# Designing a minibinder against an ABM domain-containing protein

The target is an ABM domain-containing protein from Pseudomonadota.

Target sequence: MKIIVEAKVDLDPARRAEALAGAQGWIEGAQAQPGCLGYFWTADPHNPARVHVFEEWESAGALASHLAGPQYRGMLAHVSAFGLTHAVSRKFAVAQEGPVYNSGGVASAAFE

Starting binder: SREENAALVKDFVDRMFDFIDRVRAGEMSEEEIKEELEELQKILERIAKTAGEKLAEFLLNILKGNL

In silico complex, binder last:
Amino acid sequence: MKIIVEAKVDLDPARRAEALAGAQGWIEGAQAQPGCLGYFWTADPHNPARVHVFEEWESAGALASHLAGPQYRGMLAHVSAFGLTHAVSRKFAVAQEGPVYNSGGVASAAFE
Amino acid sequence: SREENAALVKDFVDRMFDFIDRVRAGEMSEEEIKEELEELQKILERIAKTAGEKLAEFLLNILKGNL
């Protein structure tokens, strides 16, 4: 079952850009891990402290390996040096997945 | 200050992972483990007051989950 992770991280607004620039190796390392389908840390354009994190893992096992591994620990240690004041994450077990625009080109909340 | 708060959080994370690694390597006595846990908890209390209770709780849960 695919897992989606969403997180919100707050850093020192004056140092957020430096933190994200320095995080490139950790981000690329996570993206290269088996079962990683997406891994992104993105600055909020309107809240200068806020970073949005999105992760997509093909299975719970893939996520578990990431959480036990060096990329997870390395990123946490890295951002902790840049005024970390908030870190909240949650995960979703994906029961169903489909495109927002159906085969007829219509935006729809219905699956299938 | 913001600089002081950042240094406090960085110090906690560095000490926490060092502690976890030493425990897993069998390098600490029961007394040493107890003493270091007490020190880490004191730092978390300071983090709760300066950076916020939710961040301190997040860090505490990481510490607990790795022991």
């Amino acid at each position: 079952m695919k897992i989606i992770v969403e997180a919100k991280v707050d850093l020192d607004p004056a140092r957020r850009a430096e933190a994200l620039a320095g995080a490139q190796g950790w981000i690329e390392g996570a993206q290269a891990q088996p079962g990683c389908l997406g891994y992104f840390w993105t600055a909020d354009p309107h809240n200068p402290a806020r970073v949005h994190v999105f992760e997509e893992w093909e299975s719970a096992g893939a996520l578990a390996s990431h959480l036990a591994g060096p990329q997870y620990r390395g990123m946490l240690a890295h951002v902790s040096a840049f005024g970390l004041t908030h870190a909240v994450s949650r995960k979703f077990a994906v029961a169903q997945e489909g495109p927002v625009y159906n085969s007829g080109g219509v935006a729809s909340a219905a699956f299938e | 200050s913001r600089e002081e708060n950042a240094a406090l959080v960085k110090d906690f994370v560095d000490r926490m992972f060092d502690f976890i690694d030493r425990v897993r390597a069998g390098e600490m006595s029961e007394e040493e483990i107890k003493e270091e846990l007490e020190e880490l908890q004191k730092i978390l209390e300071r983090i709760a007051k300066t950076a916020g209770e939710k961040l301190a709780e997040f860090l505490l849960n990481i510490l607990k989950g790795n022991l």

All structures and effects on binding described here are computational predictions, with nothing measured in the lab.

## Step 1: V9→F + F17→W

Q: What happens when two residues in the starting binder's first helix become larger aromatics?

A: The pair is strongly disfavored by the calculation. Originally, binder V9 rests against target S80 and L84, and binder F17 against target R73 and L76. The variant cannot be placed reliably on the target. Crowding is plausible, but either change could be responsible. The starting design remains the current lead.

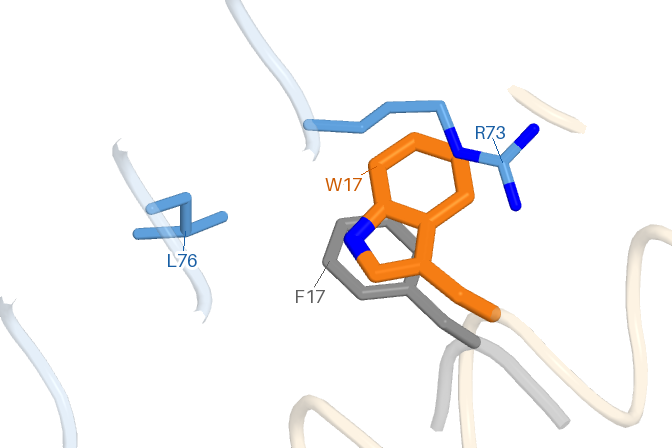
F17→W beside target R73 and L76, with the old side chain gray, the new one orange and target residues blue. Only one of the repeated predictions is pictured each time, with dashes for its possible hydrogen bonds; a bond that most other predictions lack is treated as absent in the text.

## Step 2: A6→F + D21→F

Q: How does the binder fare with a phenylalanine toward each end of helix 1?

A: This is computed to be highly unfavorable. In the current lead, binder A6 only grazes target R15, S80, A81 and G83, while binder D21 forms a salt bridge with target R73. No dependable binding arrangement emerges for the variant. Phenylalanine cannot supply that charge pairing, though bulk at position 6 may also matter.

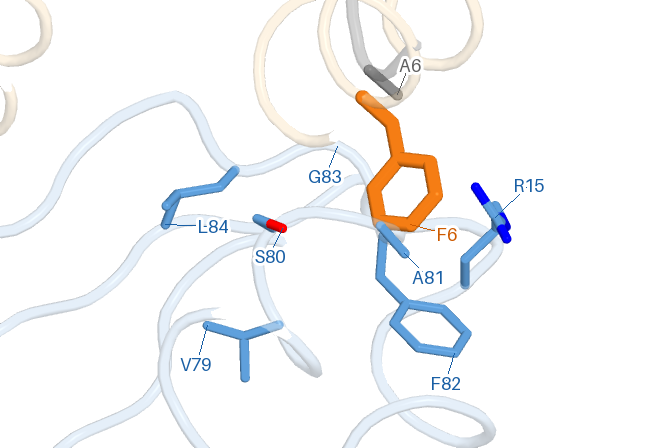
A6→F overlaid on the earlier pose, near target R15 and the stretch from V79 to L84.

## Step 3: V9→I + K10→E

Q: What about a slightly larger hydrophobic residue and a charge reversal, side by side in helix 1?

A: The calculation disfavors them. Binder I9 keeps valine's contact with target L84 but loses target S80. Binder E10 touches target A81, as lysine did, and adds target S80. This small reshuffle does not clearly explain the setback, and neither change is kept.

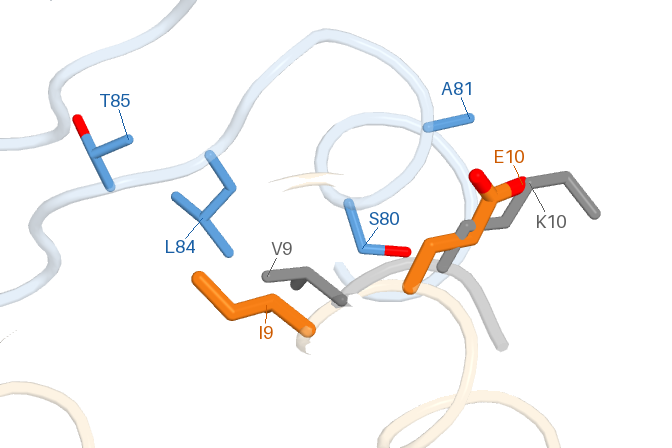
V9→I + K10→E with target S80, A81, L84 and T85.

## Step 4: R2→Q + A6→E

Q: Does it matter if the beginning of helix 1 becomes more negative?

A: The computed effect is about neutral. Binder R2's salt bridge to target D12 becomes a hydrogen bond from Q2. Binder E6 reaches farther than alanine, pairing with target R15 and touching target G83, but it also lies near the negative target D12. These effects may cancel, and the current lead stands.

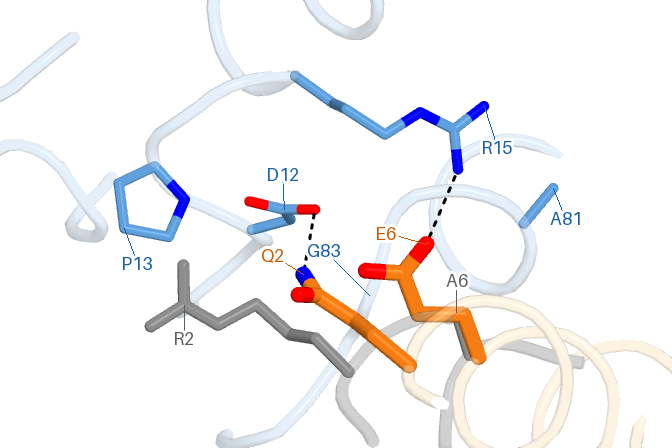
R2→Q + A6→E near target D12, R15 and G83.

## Step 5: E30→P

Q: What does a proline in helix 2 do?

A: The calculation is essentially indifferent. Neither glutamate nor proline at binder position 30 makes lasting contact with the target. Proline restricts the backbone and can disrupt a helix, yet it appears tolerated here. It is not carried forward.

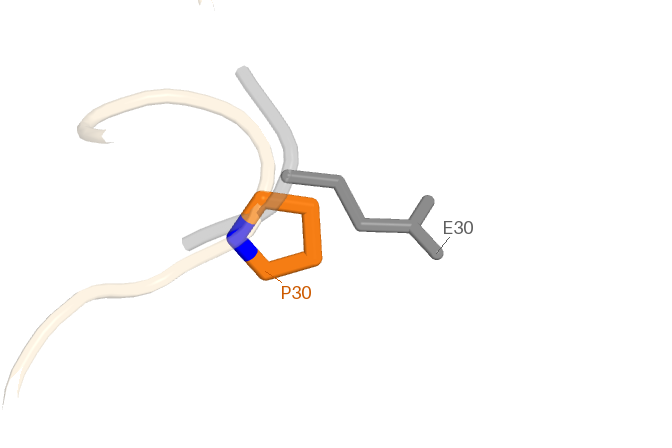
E30→P, with no target residue close enough to show.

## Step 6: A6→M

Q: How does a long, flexible, nonpolar side chain perform early in helix 1?

A: It is neither favored nor disfavored by the calculation. Where alanine hardly reaches the surface, binder M6 lies against target D12, R15, F82 and G83. Extra contact alone evidently need not improve predicted binding, and the current lead keeps A6.

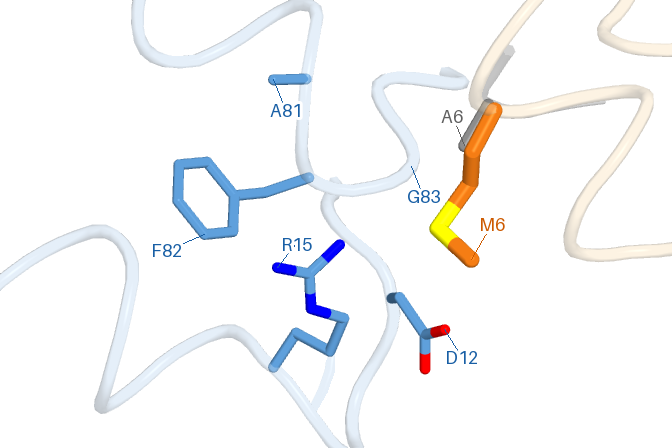
A6→M among target D12, R15, F82 and G83.

## Step 7: F17→L + A51→G

Q: What follows from trimming one side chain in helix 1 and another in helix 2?

A: The pair is computed to be roughly neutral and is not adopted. Binder L17 still touches target R73 and adds a backbone hydrogen bond with it, but lacks phenylalanine's contact with target L76. Binder G51 gives up alanine's faint contact with target L84 and T85.

Elsewhere, binder K54 picks up target H86, while binder R2 loses its salt bridge to target D12. Such trades may balance out.

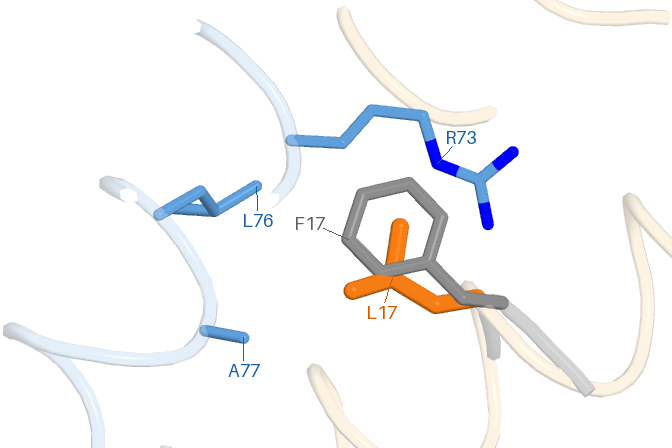
F17→L with target R73, L76 and A77.

## Step 8: D14→Y

Q: What happens when an aspartate midway along helix 1 becomes tyrosine?

A: The change is strongly favored by the calculation, and this design becomes the current lead. Binder D14 has no persistent partner, whereas Y14 settles against target G74 and A77. Those small helical residues plausibly leave room for a broad ring to cover the surface.

The binder also shifts. Its K10 gains target A77, its V9 loses target L84, and its V13 loses target S80. Binder R2 leaves target D12 to lie against the like-charged target R15. The benefit may therefore reflect both the ring and the new placement.

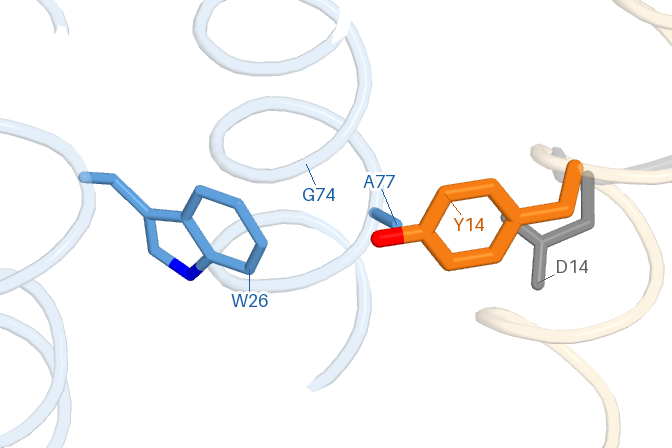
D14→Y near target W26, G74 and A77, with the old binder overlaid on the new pose.

## Step 9: A6→M + L55→W

Q: With Y14 in place, how do methionine in helix 1 and tryptophan in helix 3 fare?

A: Together they are computed to be very unfavorable. Binder M6 extends alanine's glancing touch on target A81 to contacts with R15, A81 and F82. Binder L55 sits against target S80 and L84; W55 instead covers target G83, L84 and T85, hydrogen bonding to the backbone of the first two. Binder K10 loses target A77.

Since M6 alone is neutral in step 6, the bulky tryptophan is the likelier cause, although that comparison uses an earlier design. Both changes are dropped.

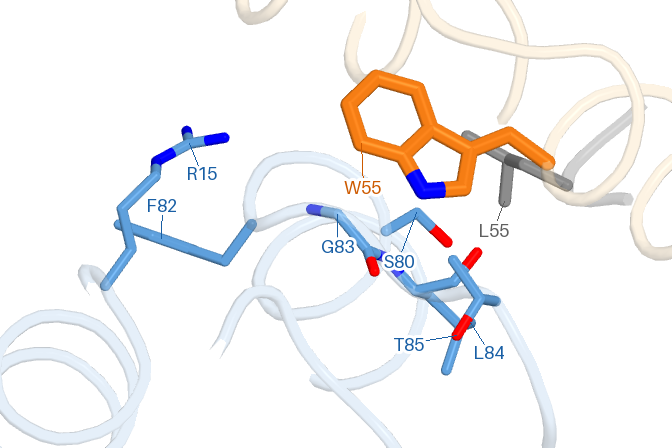
L55→W beside target S80, G83, L84 and T85.

## Step 10: L59→A

Q: What is the effect of shortening this helix 3 leucine to alanine?

A: The calculation disfavors it heavily, so L59 stays. Binder L59 only brushes target S80, and A59 has no stable target contact. Binder K10 again loses target A77. The large penalty is hard to explain from those contacts alone; leucine may support the packing that positions the binder's helices.

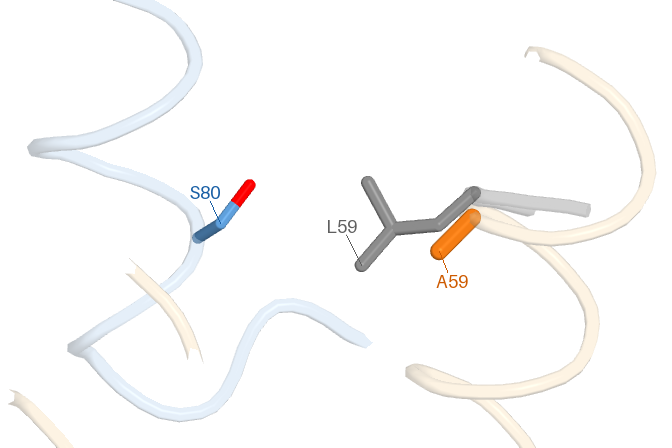
L59→A next to target S80.

## Step 11: V13→K + F58→N

Q: How does the design respond to polar replacements for hydrophobic residues in helices 1 and 3?

A: They are strongly disfavored by the calculation and discarded. Binder V13 contacts target L76 and A77, while binder F58 spans target L76, L84 and A87. The variant has no trustworthy docked structure. Burying a charge or an amide against this nonpolar patch is probably costly, but the two effects cannot be separated.

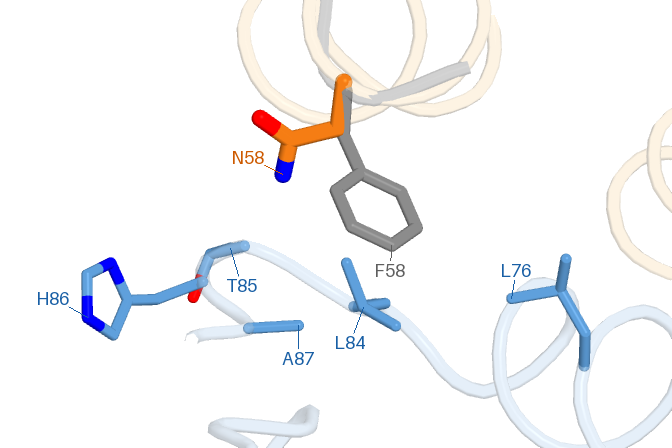
F58→N overlaid on the earlier pose, near target L76, L84 and A87.

## Step 12: K10→N

Q: What if this helix 1 lysine becomes a shorter, uncharged asparagine?

A: The swap is computed to be unfavorable. Binder K10 lies along target A77 and A81. N10 retains the A81 contact and hydrogen bonds to target S80 and the backbone of target A77.

The binder moves, restoring its R2 salt bridge with target D12, but bringing its R24 near the positive target R73 and separating its K54 from target T85. The new hydrogen bonds apparently do not repay these costs, and K10 is retained.

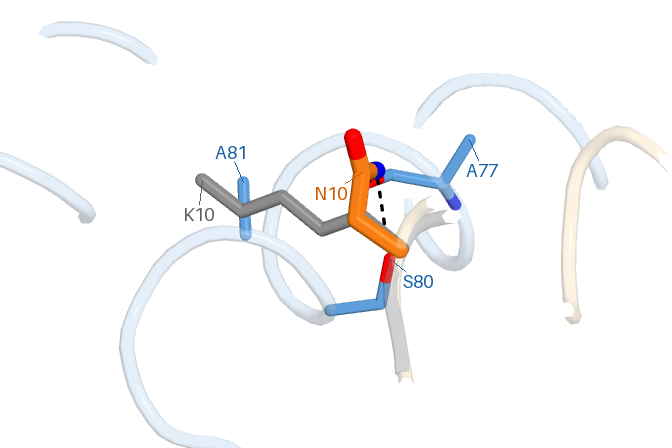
K10→N with target A77, S80 and A81, the old binder overlaid on the new pose.

## Step 13: D21→W

Q: How does tryptophan compare with aspartate late in helix 1?

A: It is sharply disfavored by the calculation. Binder D21's salt bridge with target R73 disappears, and W21 finds no consistent partner. Binder F17 gains a contact with target Y72, but the result suggests the charge pair matters much more. The current lead keeps D21.

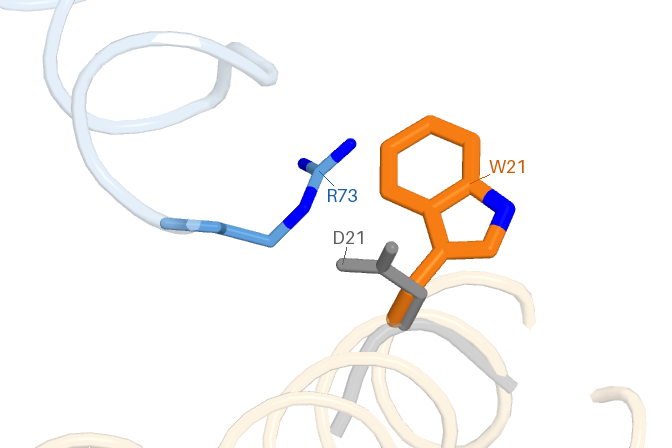
D21→W beside target R73.

## Step 14: F17→E + L55→H

Q: What comes of placing glutamate in helix 1 and histidine in helix 3?

A: The combination is computed to be highly unfavorable, leaving the current lead unchanged. Binder F17 normally meets target R73 and L76, and binder L55 meets target S80 and L84. The variant's position is too uncertain to assign contacts. Glutamate could in principle pair with arginine, but both changes remove nonpolar partners for the target's leucines, a likely source of the penalty.

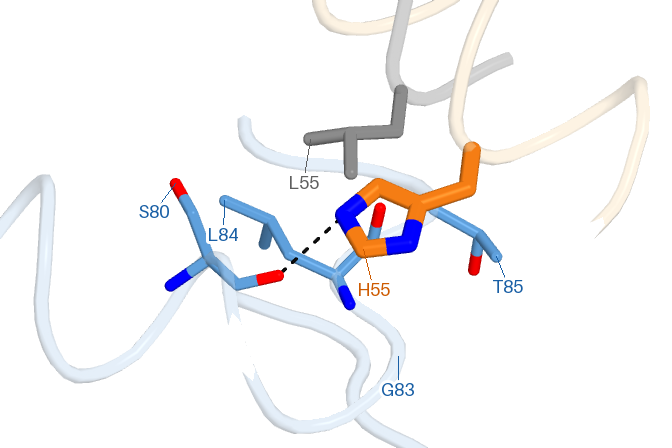
L55→H near target S80, G83, L84 and T85.

## Step 15: F17→Q + L55→N

Q: What about neutral amides at those same positions?

A: The calculation strongly disfavors these too, and they are set aside. Binder Q17 keeps target R73 but loses target L76. Binder N55 trades leucine's packing on target S80 and L84 for hydrogen bonds to their backbone and a contact with target G83.

Binder F58 and I62 also come away from target L76, with F58 gaining target T85 and H86. Polar contacts seem a poor substitute for covering the target's leucines.

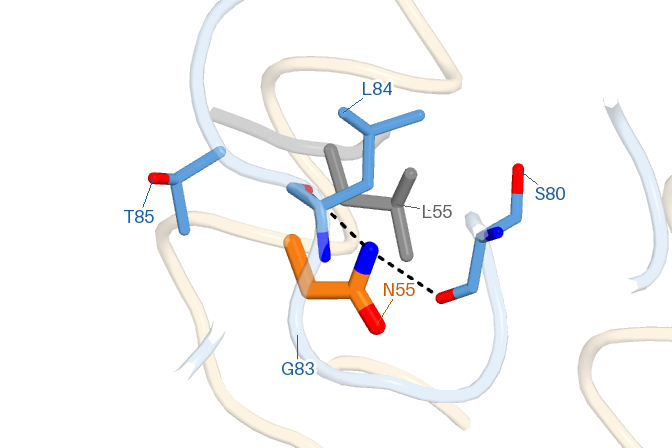
L55→N with target S80, G83, L84 and T85.

## Step 16: A6→M + D11→Y

Q: What happens when methionine at position 6 comes with another tyrosine in helix 1?

A: The pair is favored by the calculation, and both changes join the current lead. Binder M6 rests on target A81 and F82, where alanine only skims A81. Binder R2 gains a salt bridge to target E18, and binder V9 reaches target A81.

Neither D11 nor Y11 of the binder holds a target contact. Methionine has the visible interactions, but it is never tried alone in this background, so an indirect contribution from Y11 remains possible.

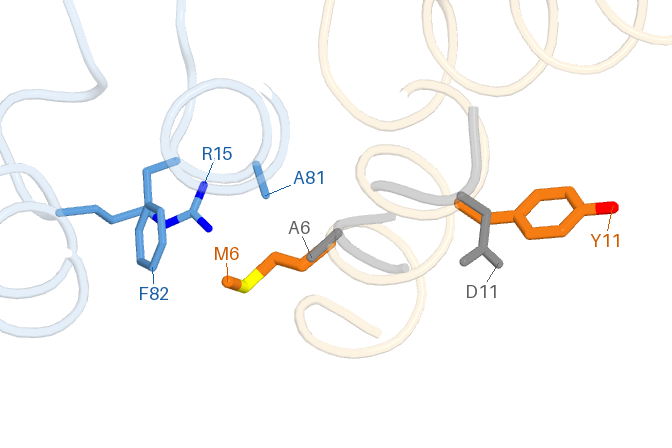
A6→M + D11→Y with target R15, A81 and F82.

## Step 17: F17→L

Q: How does leucine at this helix 1 position fare as a single change?

A: It is computed to be very unfavorable, so F17 stays. Phenylalanine's packing against target R73 and L76 gives way to a backbone hydrogen bond with target R73 and a contact with target A77, and the binder docks differently.

The same change is roughly neutral alongside A51→G in step 7. The ring's importance therefore seems to depend on the surrounding sequence and pose.

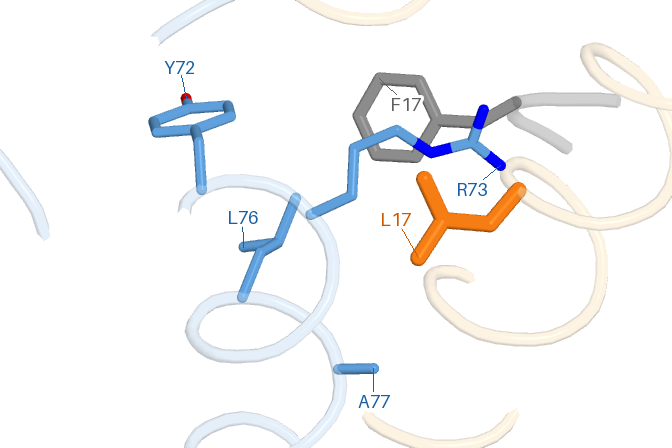
F17→L among target Y72, R73, L76 and A77.

## The resulting design: A6→M + D11→Y + D14→Y

The best design comes from step 16. It is strongly favored over the start by the calculation, and its interface is predicted with confidence.

Final binder: SREENMALVKYFVYRMFDFIDRVRAGEMSEEEIKEELEELQKILERIAKTAGEKLAEFLLNILKGNL

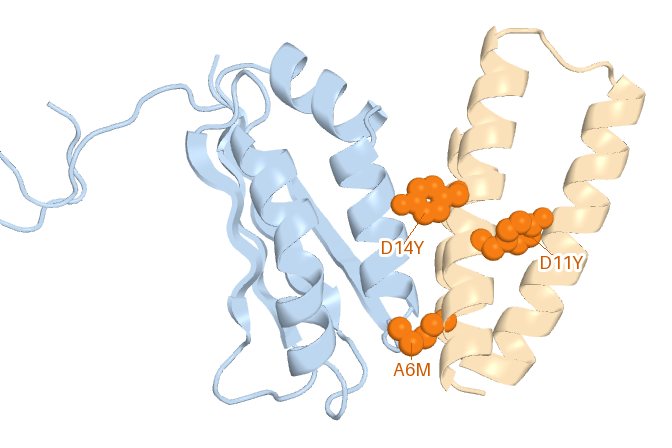
The final complex, with the target pale blue, the binder pale orange and side chains that differ from the start as orange spheres.

## What this target wants from a binder

The predictions favor nonpolar coverage of target L76, A77, A81, L84 and A87. Binder helix 1 supplies V9, V13 and the F17 ring, while helix 3 supplies L55, F58 and I62. Leucine is also much preferred to alanine at binder position 59, despite little direct contact.

The clearest computed gain comes from tyrosine at binder position 14, against target A77. Around this core, the calculation favors a long lysine over asparagine at binder position 10 and an acidic residue at 21 to meet target R73. Binder M6, beside target A81 and F82, is favored in combination with Y11.

The predictions argue against polar replacements in the hydrophobic core, even when they add hydrogen bonds. They also discourage indiscriminate bulk: variants carrying binder F6, F9, W17, F21, W21 or W55 all fare much worse, although only W21 is tested alone. A new ring appears most useful where it covers small target residues without sacrificing a salt bridge of its own or displacing a well-fitted side chain.